Reading a nanobody interface with a bacterial HIT protein

The target is a bacterial histidine triad (HIT) family protein: MSAESTPTSQADCLFCRIVAGEIPATIVHETPNTTAFRDIDPQAPTHVLVVPKRHVPTLAELADVSPEELAEVVRAAGEVARMEGLERGYRAVYNTGPDAQQSVFHAHVHVVGGRPMTWPPG

The starting binder is a nanobody of 118 residues: ELQLVESGGGLVQAGGSLTVSCAASGRTEGEFAEGWSRQAPGKERELVAVIESDGSSRYADTVKGRFTISRDNAKNTLYLQMNSLKPEDTAMYYCAAWFKGSGQFSYWGQGTQVTVSG

The two are predicted to dock like this:
Amino acid sequence: MSAESTPTSQADCLFCRIVAGEIPATIVHETPNTTAFRDIDPQAPTHVLVVPKRHVPTLAELADVSPEELAEVVRAAGEVARMEGLERGYRAVYNTGPDAQQSVFHAHVHVVGGRPMTWPPG
Amino acid sequence: ELQLVESGGGLVQAGGSLTVSCAASGRTEGEFAEGWSRQAPGKERELVAVIESDGSSRYADTVKGRFTISRDNAKNTLYLQMNSLKPEDTAMYYCAAWFKGSGQFSYWGQGTQVTVSG
Repeated sequence: MSAESTPTSQADCLFCRIVAGEIPATIVHETPNTTAFRDIDPQAPTHVLVVPKRHVPTLAELADVSPEELAEVVRAAGEVARMEGLERGYRAVYNTGPDAQQSVFHAHVHVVGGRPMTWPPG
Repeated sequence: ELQLVESGGGLVQAGGSLTVSCAASGRTEGEFAEGWSRQAPGKERELVAVIESDGSSRYADTVKGRFTISRDNAKNTLYLQMNSLKPEDTAMYYCAAWFKGSGQFSYWGQGTQVTVSG
């Protein structure tokens, strides 16, 4: 039995509207099932969001719906890091829920780099 | 929904000053940042000034020292004071609000045109 389809977009979702081209964004990488765009308020010299085109609220839920699309997101994050010249490393962060300050409930990965990252992570 | 309306744009001579305003109405929940972005013809939109929920402010290097962002909480109005204006500052100026970490504006206005001649 195939998994019941999750809607691939949601009209009132900020990131669905970016994926659909309805809201302008600086797109830096695109794959069949992902879009990567620059954060409008970057917290590092490189700060890019890698977003599945499918509307799901978290990466964990994306993994349940399509392990293949999850892998595509992870690969796109790595490709963004390579294209941005992050040879000394980068941090890929996805936030889930209010304690992690998730404010858009469409799965996304922050690729941050271009400076030494600090510890602890939060 | 939060609604944002900009005003105060216009034509100004290079070296002059101008203040643009953003009146906010309605409401939103959560902590958010507010700021001003601009877009010149043929250029990408640039975030030029931010005021955080804690009142601290940040500026793009291109405007630092010349522009000042402020908020009047009683009037629910955001201001951008622009001094020492240059022709390169000519753009449509938009106010916006967003939640920290969202990576994109949640609310924005229609913009107000600032044209710097000379």

The site on the target includes a hydrophobic patch (L14, F15, I18, I23), a loop carrying I40 and D41, and a polar region around S103, H108 and H110. The nanobody meets it mainly through its CDR3 loop. Numbering is sequential along each chain, with no antibody scheme.

All structures and effects on binding here are computational predictions, not measurements. Each candidate is made from the template, the best design so far, and compared with it.

Problem. Binder S102 grazes target F15, L49, S103 and V104, while binder Q104 rests on target L14 and I18 and hydrogen-bonds to the P24 backbone. How does S102T/Q104M affect recognition of the target?

Solution. Predicted recognition suffers greatly, and no reliable binding arrangement emerges. Threonine adds a branch and methionine removes an amide, but their effects cannot be separated.

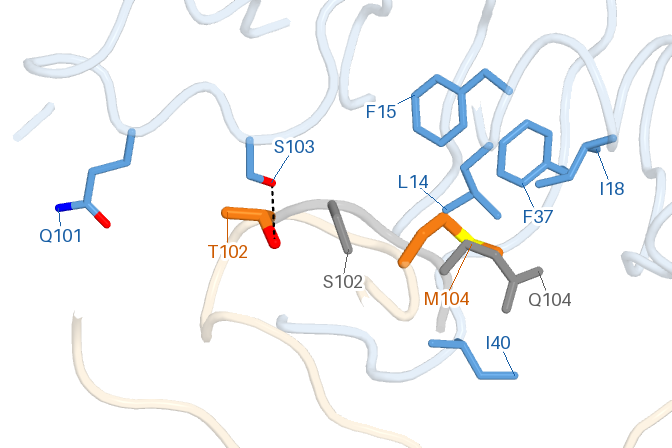
S102T/Q104M, with old side chains gray, new ones orange, and target residues, including L14, I18 and S103, blue. Here and below, any dashes link polar atoms that lie close in one sampled model; the description keeps to bonds found in a majority of the models.

Problem. Binder G103 makes a backbone-to-backbone hydrogen bond with target I40, and binder F105 leans on the same residue. What would you anticipate from G103W/F105S?

Solution. A large decline in predicted binding, with no dependable placement. Tryptophan may crowd the paired backbones, serine may give up hydrophobic contact, or both.

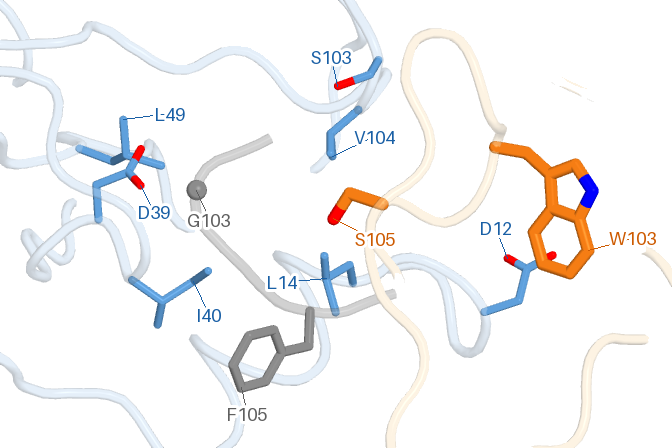
G103W/F105S laid onto the template's pose, with target D39, I40 and L49.

Problem. Binder G101 lightly brushes target S103, H108 and H110. In brief, what is the binding consequence of G101Q?

Solution. A steep predicted decline. The complex becomes uncertain, and glycine's faint contacts do not explain why. Perhaps this long, neutral side chain finds no suitable partners for its amide.

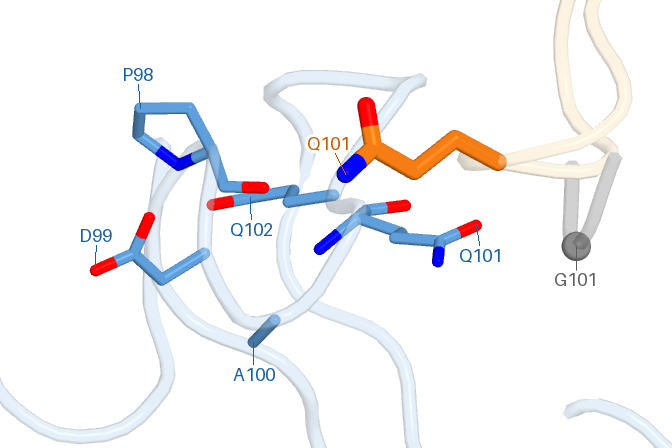
G101Q laid onto the template's pose, with target A100, Q101 and Q102.

Problem. Binder K100 hydrogen-bonds through its backbone to target S103. Can you work out the effect of K100N on recognition?

Solution. Recognition is predicted to suffer badly, and the binder has no convincing position. Asparagine offers the same backbone groups, so that bond alone does not account for the result. A change in the loop's preferred shape is one possibility.

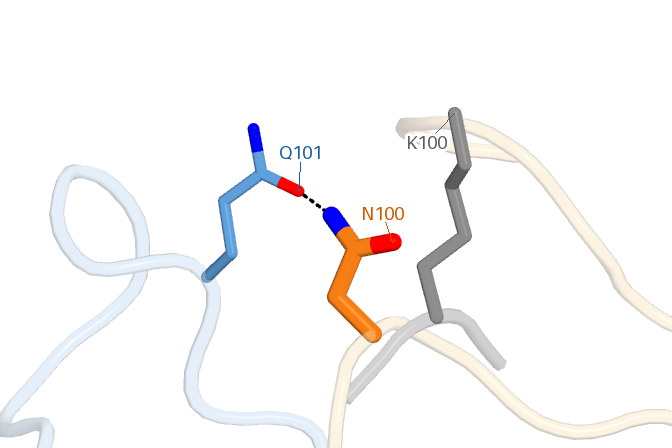
K100N, with target Q101.

Problem. Binder G101 sits at the edge of the target's polar region, and binder G103 pairs with the backbone of target I40. If you try G101T/G103L, what do you expect?

Solution. A sharp drop in computed binding, without a trustworthy complex. Glycine permits tight turns and close approaches, and either branched replacement could interfere with them.

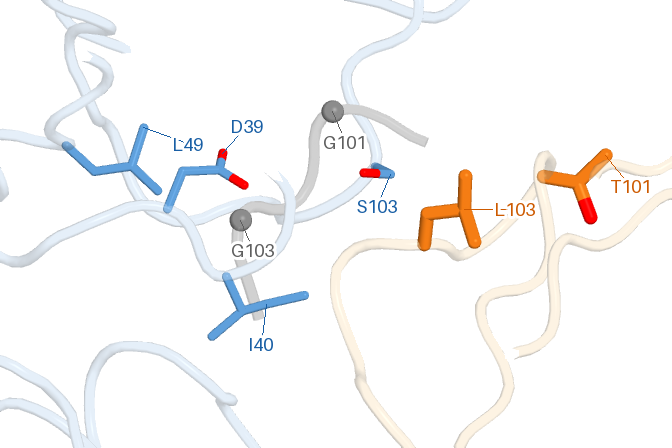
G101T/G103L overlaid on the template's pose, with target I40, L49 and S103.

Problem. Binder S102 skims target S103 and V104, among others, while binder F105 lies against target I40. How would you sum up S102R/F105L?

Solution. A large predicted loss, leaving the interface unresolved. Arginine may be too long for the space serine occupies, or leucine may cover target I40 less well than a ring does.

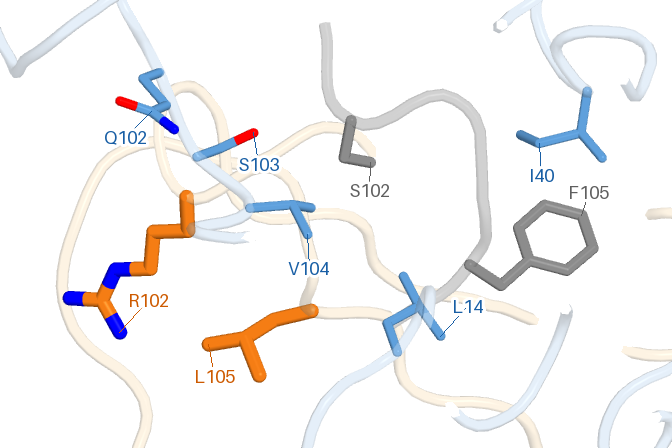
S102R/F105L overlaid on the template's pose, with target I40, S103 and V104.

Problem. Binder G103 holds target I40 through the main chain. What does G103H alone do to recognition?

Solution. Predicted recognition suffers, and the binder cannot be placed with confidence. A plausible reading is that backbones this close leave little room for a ring.

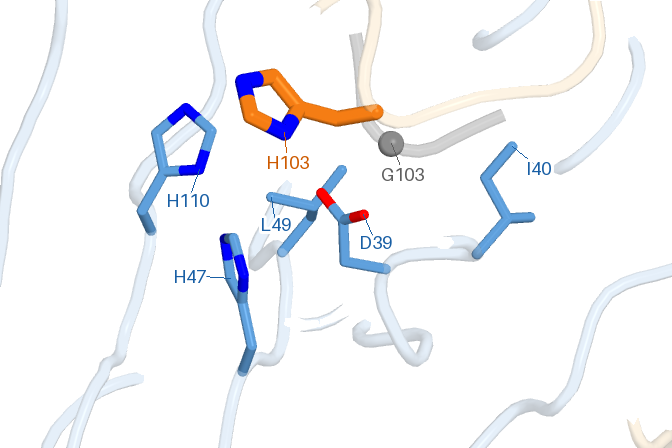
G103H, with target D39, I40, H47, L49 and H110.

Problem. Binder R58, in CDR2, forms a salt bridge with target D41, and binder Q104 contacts target L14, I18 and P24. What outcome would you anticipate for R58L/Q104M?

Solution. A major decline in modelled binding, with no settled arrangement. Leucine cannot form the salt bridge, and methionine cannot reproduce glutamine's hydrogen bonding. Either loss could matter.

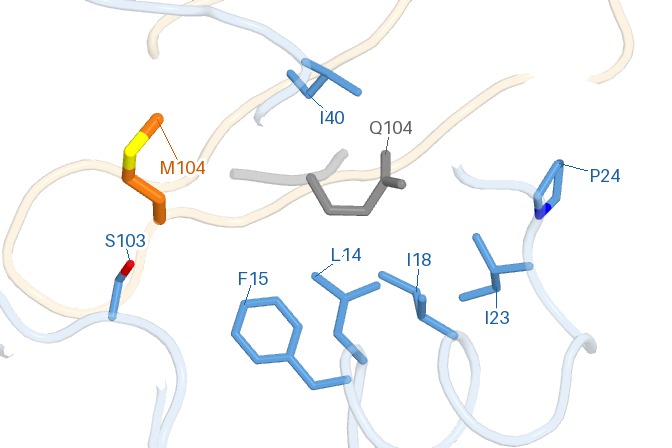
Q104M laid onto the template's pose, with target L14, I18 and P24.

Problem. Binder Q104 lies across target L14 and I18 and reaches the P24 backbone. What follows from Q104G?

Solution. Much weaker predicted binding. No credible complex remains. Because this substitution stands alone, it suggests that glutamine helps by covering the hydrophobic patch, by steadying a glycine-rich loop, or both.

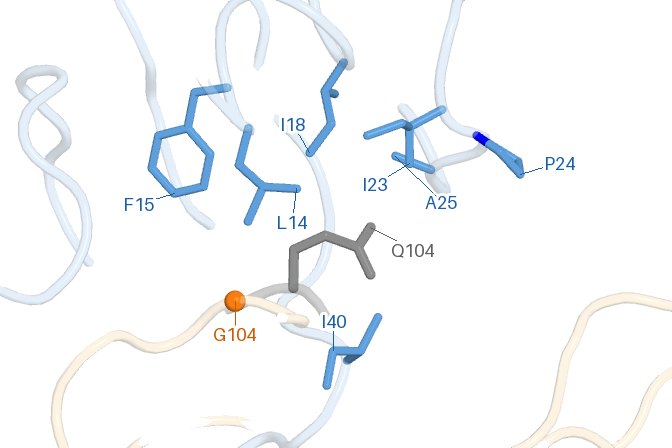
Q104G laid onto the template's pose, with target L14, F15, I18 and P24.

Problem. Binder Q104 touches the target's hydrophobic patch, and its neighbor F105 touches target I40. How does recognition respond to Q104F/F105V?

Solution. It suffers heavily in the prediction, which gives no reliable contacts. Phenylalanine might seem suited to the patch, but it is rigid and lacks an amide, while valine has less reach than the ring it replaces. The cause could lie with either.

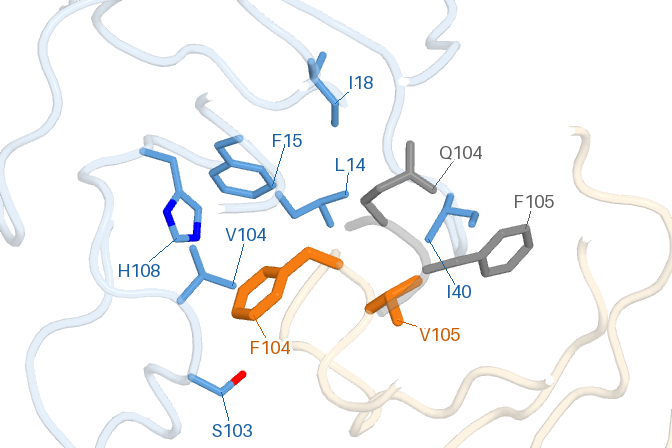
Q104F/F105V, with target L14, F15, I18 and I40.

Problem. Binder G101 makes only glancing contact with target S103, H108 and H110. What would you expect if you try G101N?

Solution. Essentially no change in predicted binding, so the template stays. Asparagine rests against target Q101 and hydrogen-bonds to its backbone and to target S103. These gains may only repay the cost of shedding water and losing glycine's flexibility.

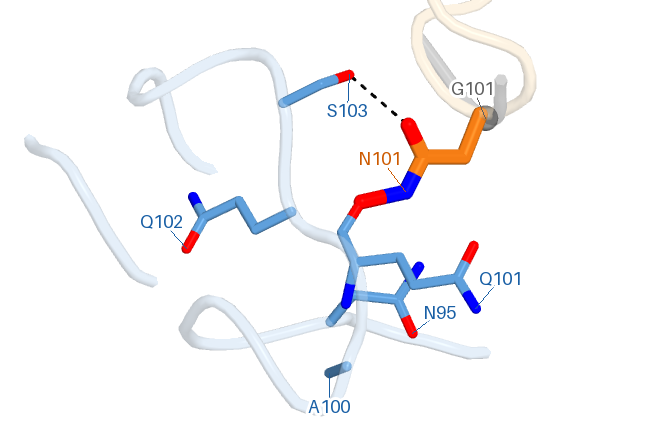
G101N, with target N95, Q101 and S103.

Problem. Binder G101 borders the target's polar region, while binder Q104 rests on target L14 and I18. What is your short verdict on G101S/Q104G?

Solution. A severe predicted decline, with the binder's position in doubt. Q104G is similarly damaging alone and could be enough to explain this, so we learn little about serine.

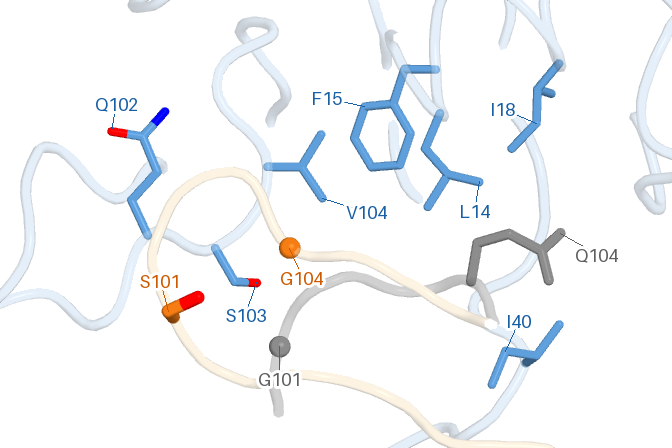
G101S/Q104G overlaid on the template's pose, with target L14, I18 and S103.

Problem. With no side chain, binder G101 scarcely meets target S103, H108 and H110. Can you tell how G101E affects recognition?

Solution. Predicted recognition improves greatly, and this candidate becomes the template. Glutamate hydrogen-bonds to target N95, S103, H108 and H110 and to the S103 backbone, while its own backbone bonds to target H110. It also nestles against target N95, Q101, Q102 and H108.

The loop adjusts around it. Binder Q104 gains contact with target F37 and trades its bond to the target's P24 backbone for one to the R38 backbone, and binder K100 loses its bond to target S103. HIT proteins typically hold a nucleotide's phosphate beside their histidines, so a carboxylate is a plausible fit. Glutamine is nearly the same size yet fares badly, which points to charge and hydrogen-bond acceptance, beyond length alone.

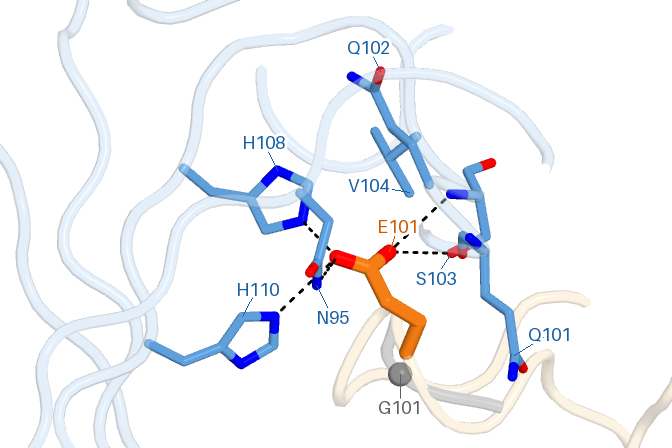
G101E, with target N95, S103, H108 and H110.

Problem. Binder A33, in CDR1, has no steady contact with the target, and binder F105 leans on target I40. What do you anticipate from A33N/F105Y?

Solution. An improvement in predicted binding, and both substitutions join G101E in the template. Tyrosine keeps the contact with target I40, and asparagine just reaches target D41. Binder E52 also no longer sits close to the like charge of target D41. Reduced repulsion may help, but neither substitution can be credited separately.

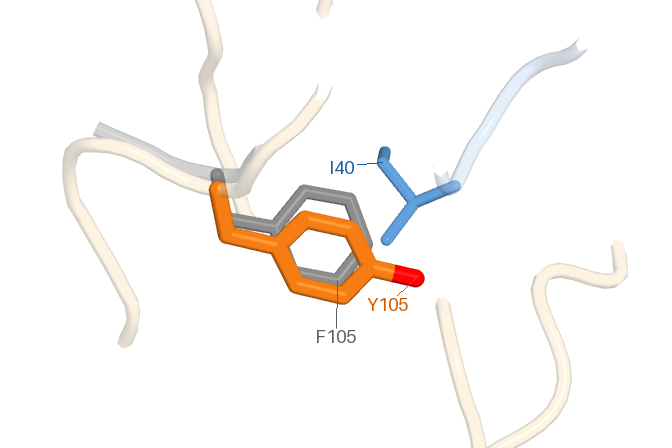
F105Y, with target I40.

Problem. Binder Y105 now sets its ring against target I40. What is the predicted binding consequence of Y105N?

Solution. Decline. Asparagine only grazes target L14 and I40, and a new contact between binder Q104 and target F15 does not compensate. A small polar group probably covers isoleucine less effectively than an aromatic face.

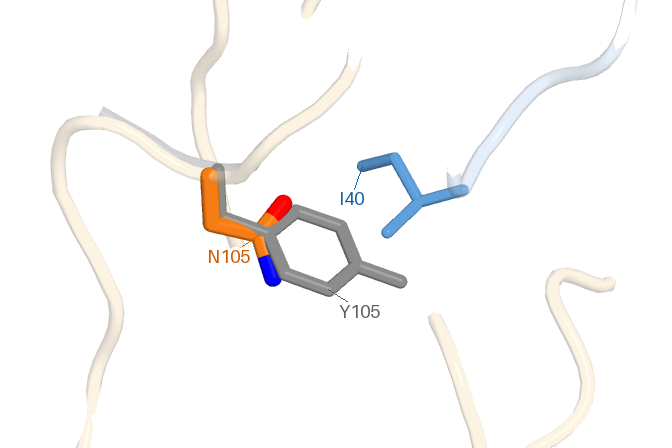
Y105N, with target I40.

Problem. Binder G103 still pairs with the backbone of target I40. How well does the binder recognize the target after G103D?

Solution. Far less well, according to the prediction, and no dependable interface appears. As with histidine, tryptophan and leucine here, a side chain may simply not fit. Aspartate could also be repelled by target D39 or binder E101.

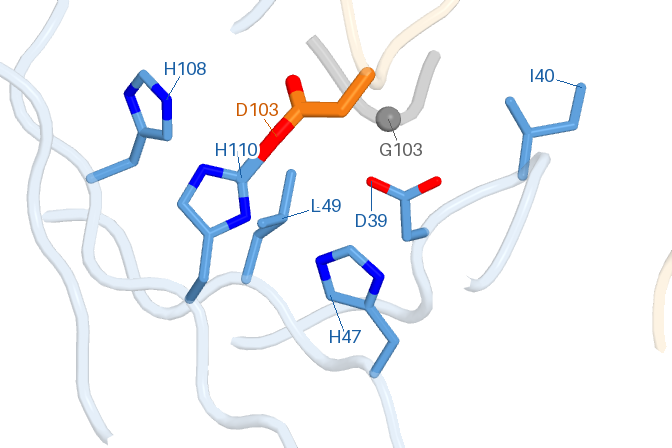
G103D, with target D39, I40, H108 and H110.

Problem. Binder E101 hydrogen-bonds to target N95, S103, H108 and H110, and binder Y105 covers target I40. If you try E101G/Y105N, what happens to binding?

Solution. A large computed decline, with no secure placement. This candidate reverses a strongly favorable substitution and adds one that is unfavorable alone, so both probably contribute.

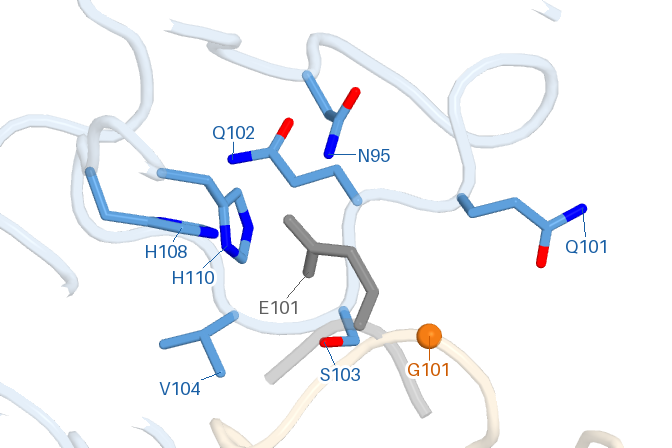
E101G laid onto the template's pose, with target N95, S103, H108 and H110.

Problem. Binder R58 pairs its charge with target D41, while binder E101 engages the target's polar region. How would you briefly describe the consequence of R58W/E101G?

Solution. A steep fall in predicted binding, and an uncertain complex. Removing the carboxylate may be sufficient. Tryptophan also forfeits the salt bridge, but no candidate isolates that cost.

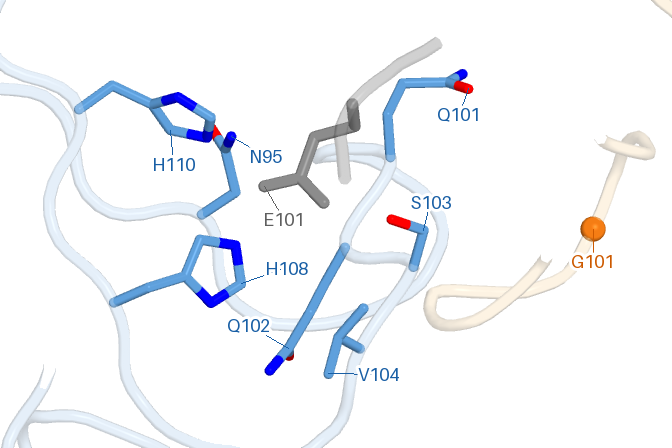
E101G overlaid on the template's pose, with target N95, Q101, H108 and H110.

The best design overall carries A33N/G101E/F105Y: ELQLVESGGGLVQAGGSLTVSCAASGRTEGEFNEGWSRQAPGKERELVAVIESDGSSRYADTVKGRFTISRDNAKNTLYLQMNSLKPEDTAMYYCAAWFKESGQYSYWGQGTQVTVSG

It is predicted to bind far better than the starting nanobody, and its interface is modelled with moderate confidence.

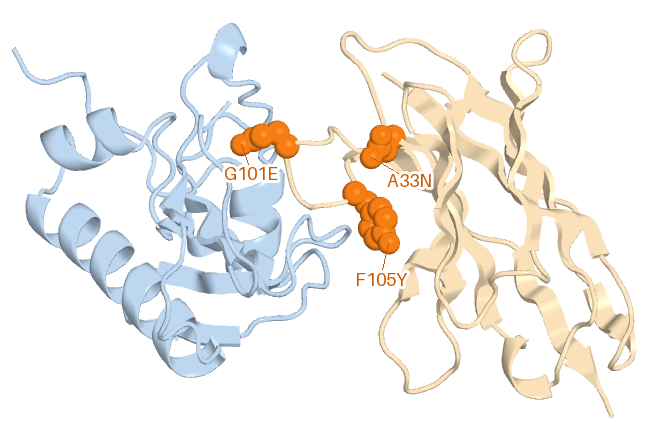
The whole final complex, with the target pale blue, the binder pale orange, and side chains that differ from the start as orange spheres.

What does this target want from a binder? The predictions favor, above all, glutamate at binder position 101, where it can accept hydrogen bonds from target N95, S103, H108 and H110. They also favor glycine at binder 103 for backbone pairing with target I40, glutamine at binder 104 against target L14 and I18, and an aromatic ring at binder 105 over target I40. The preferred ring is tyrosine, though it is assessed against phenylalanine only together with A33N.

Around that core, the best design keeps binder R58 and L47 at target D41, binder W98 at target I40, binder F99 and the S102 backbone at target S103, and binder W108 at target I23. The individual worth of these contacts is untested.

In the binder, the predictions argue against adding a side chain at 103, stripping the one at 104, or placing asparagine at 100 or 105. Neutral amides are poor stand-ins for the carboxylate at 101: asparagine brings no predicted gain over glycine, and glutamine brings a large loss.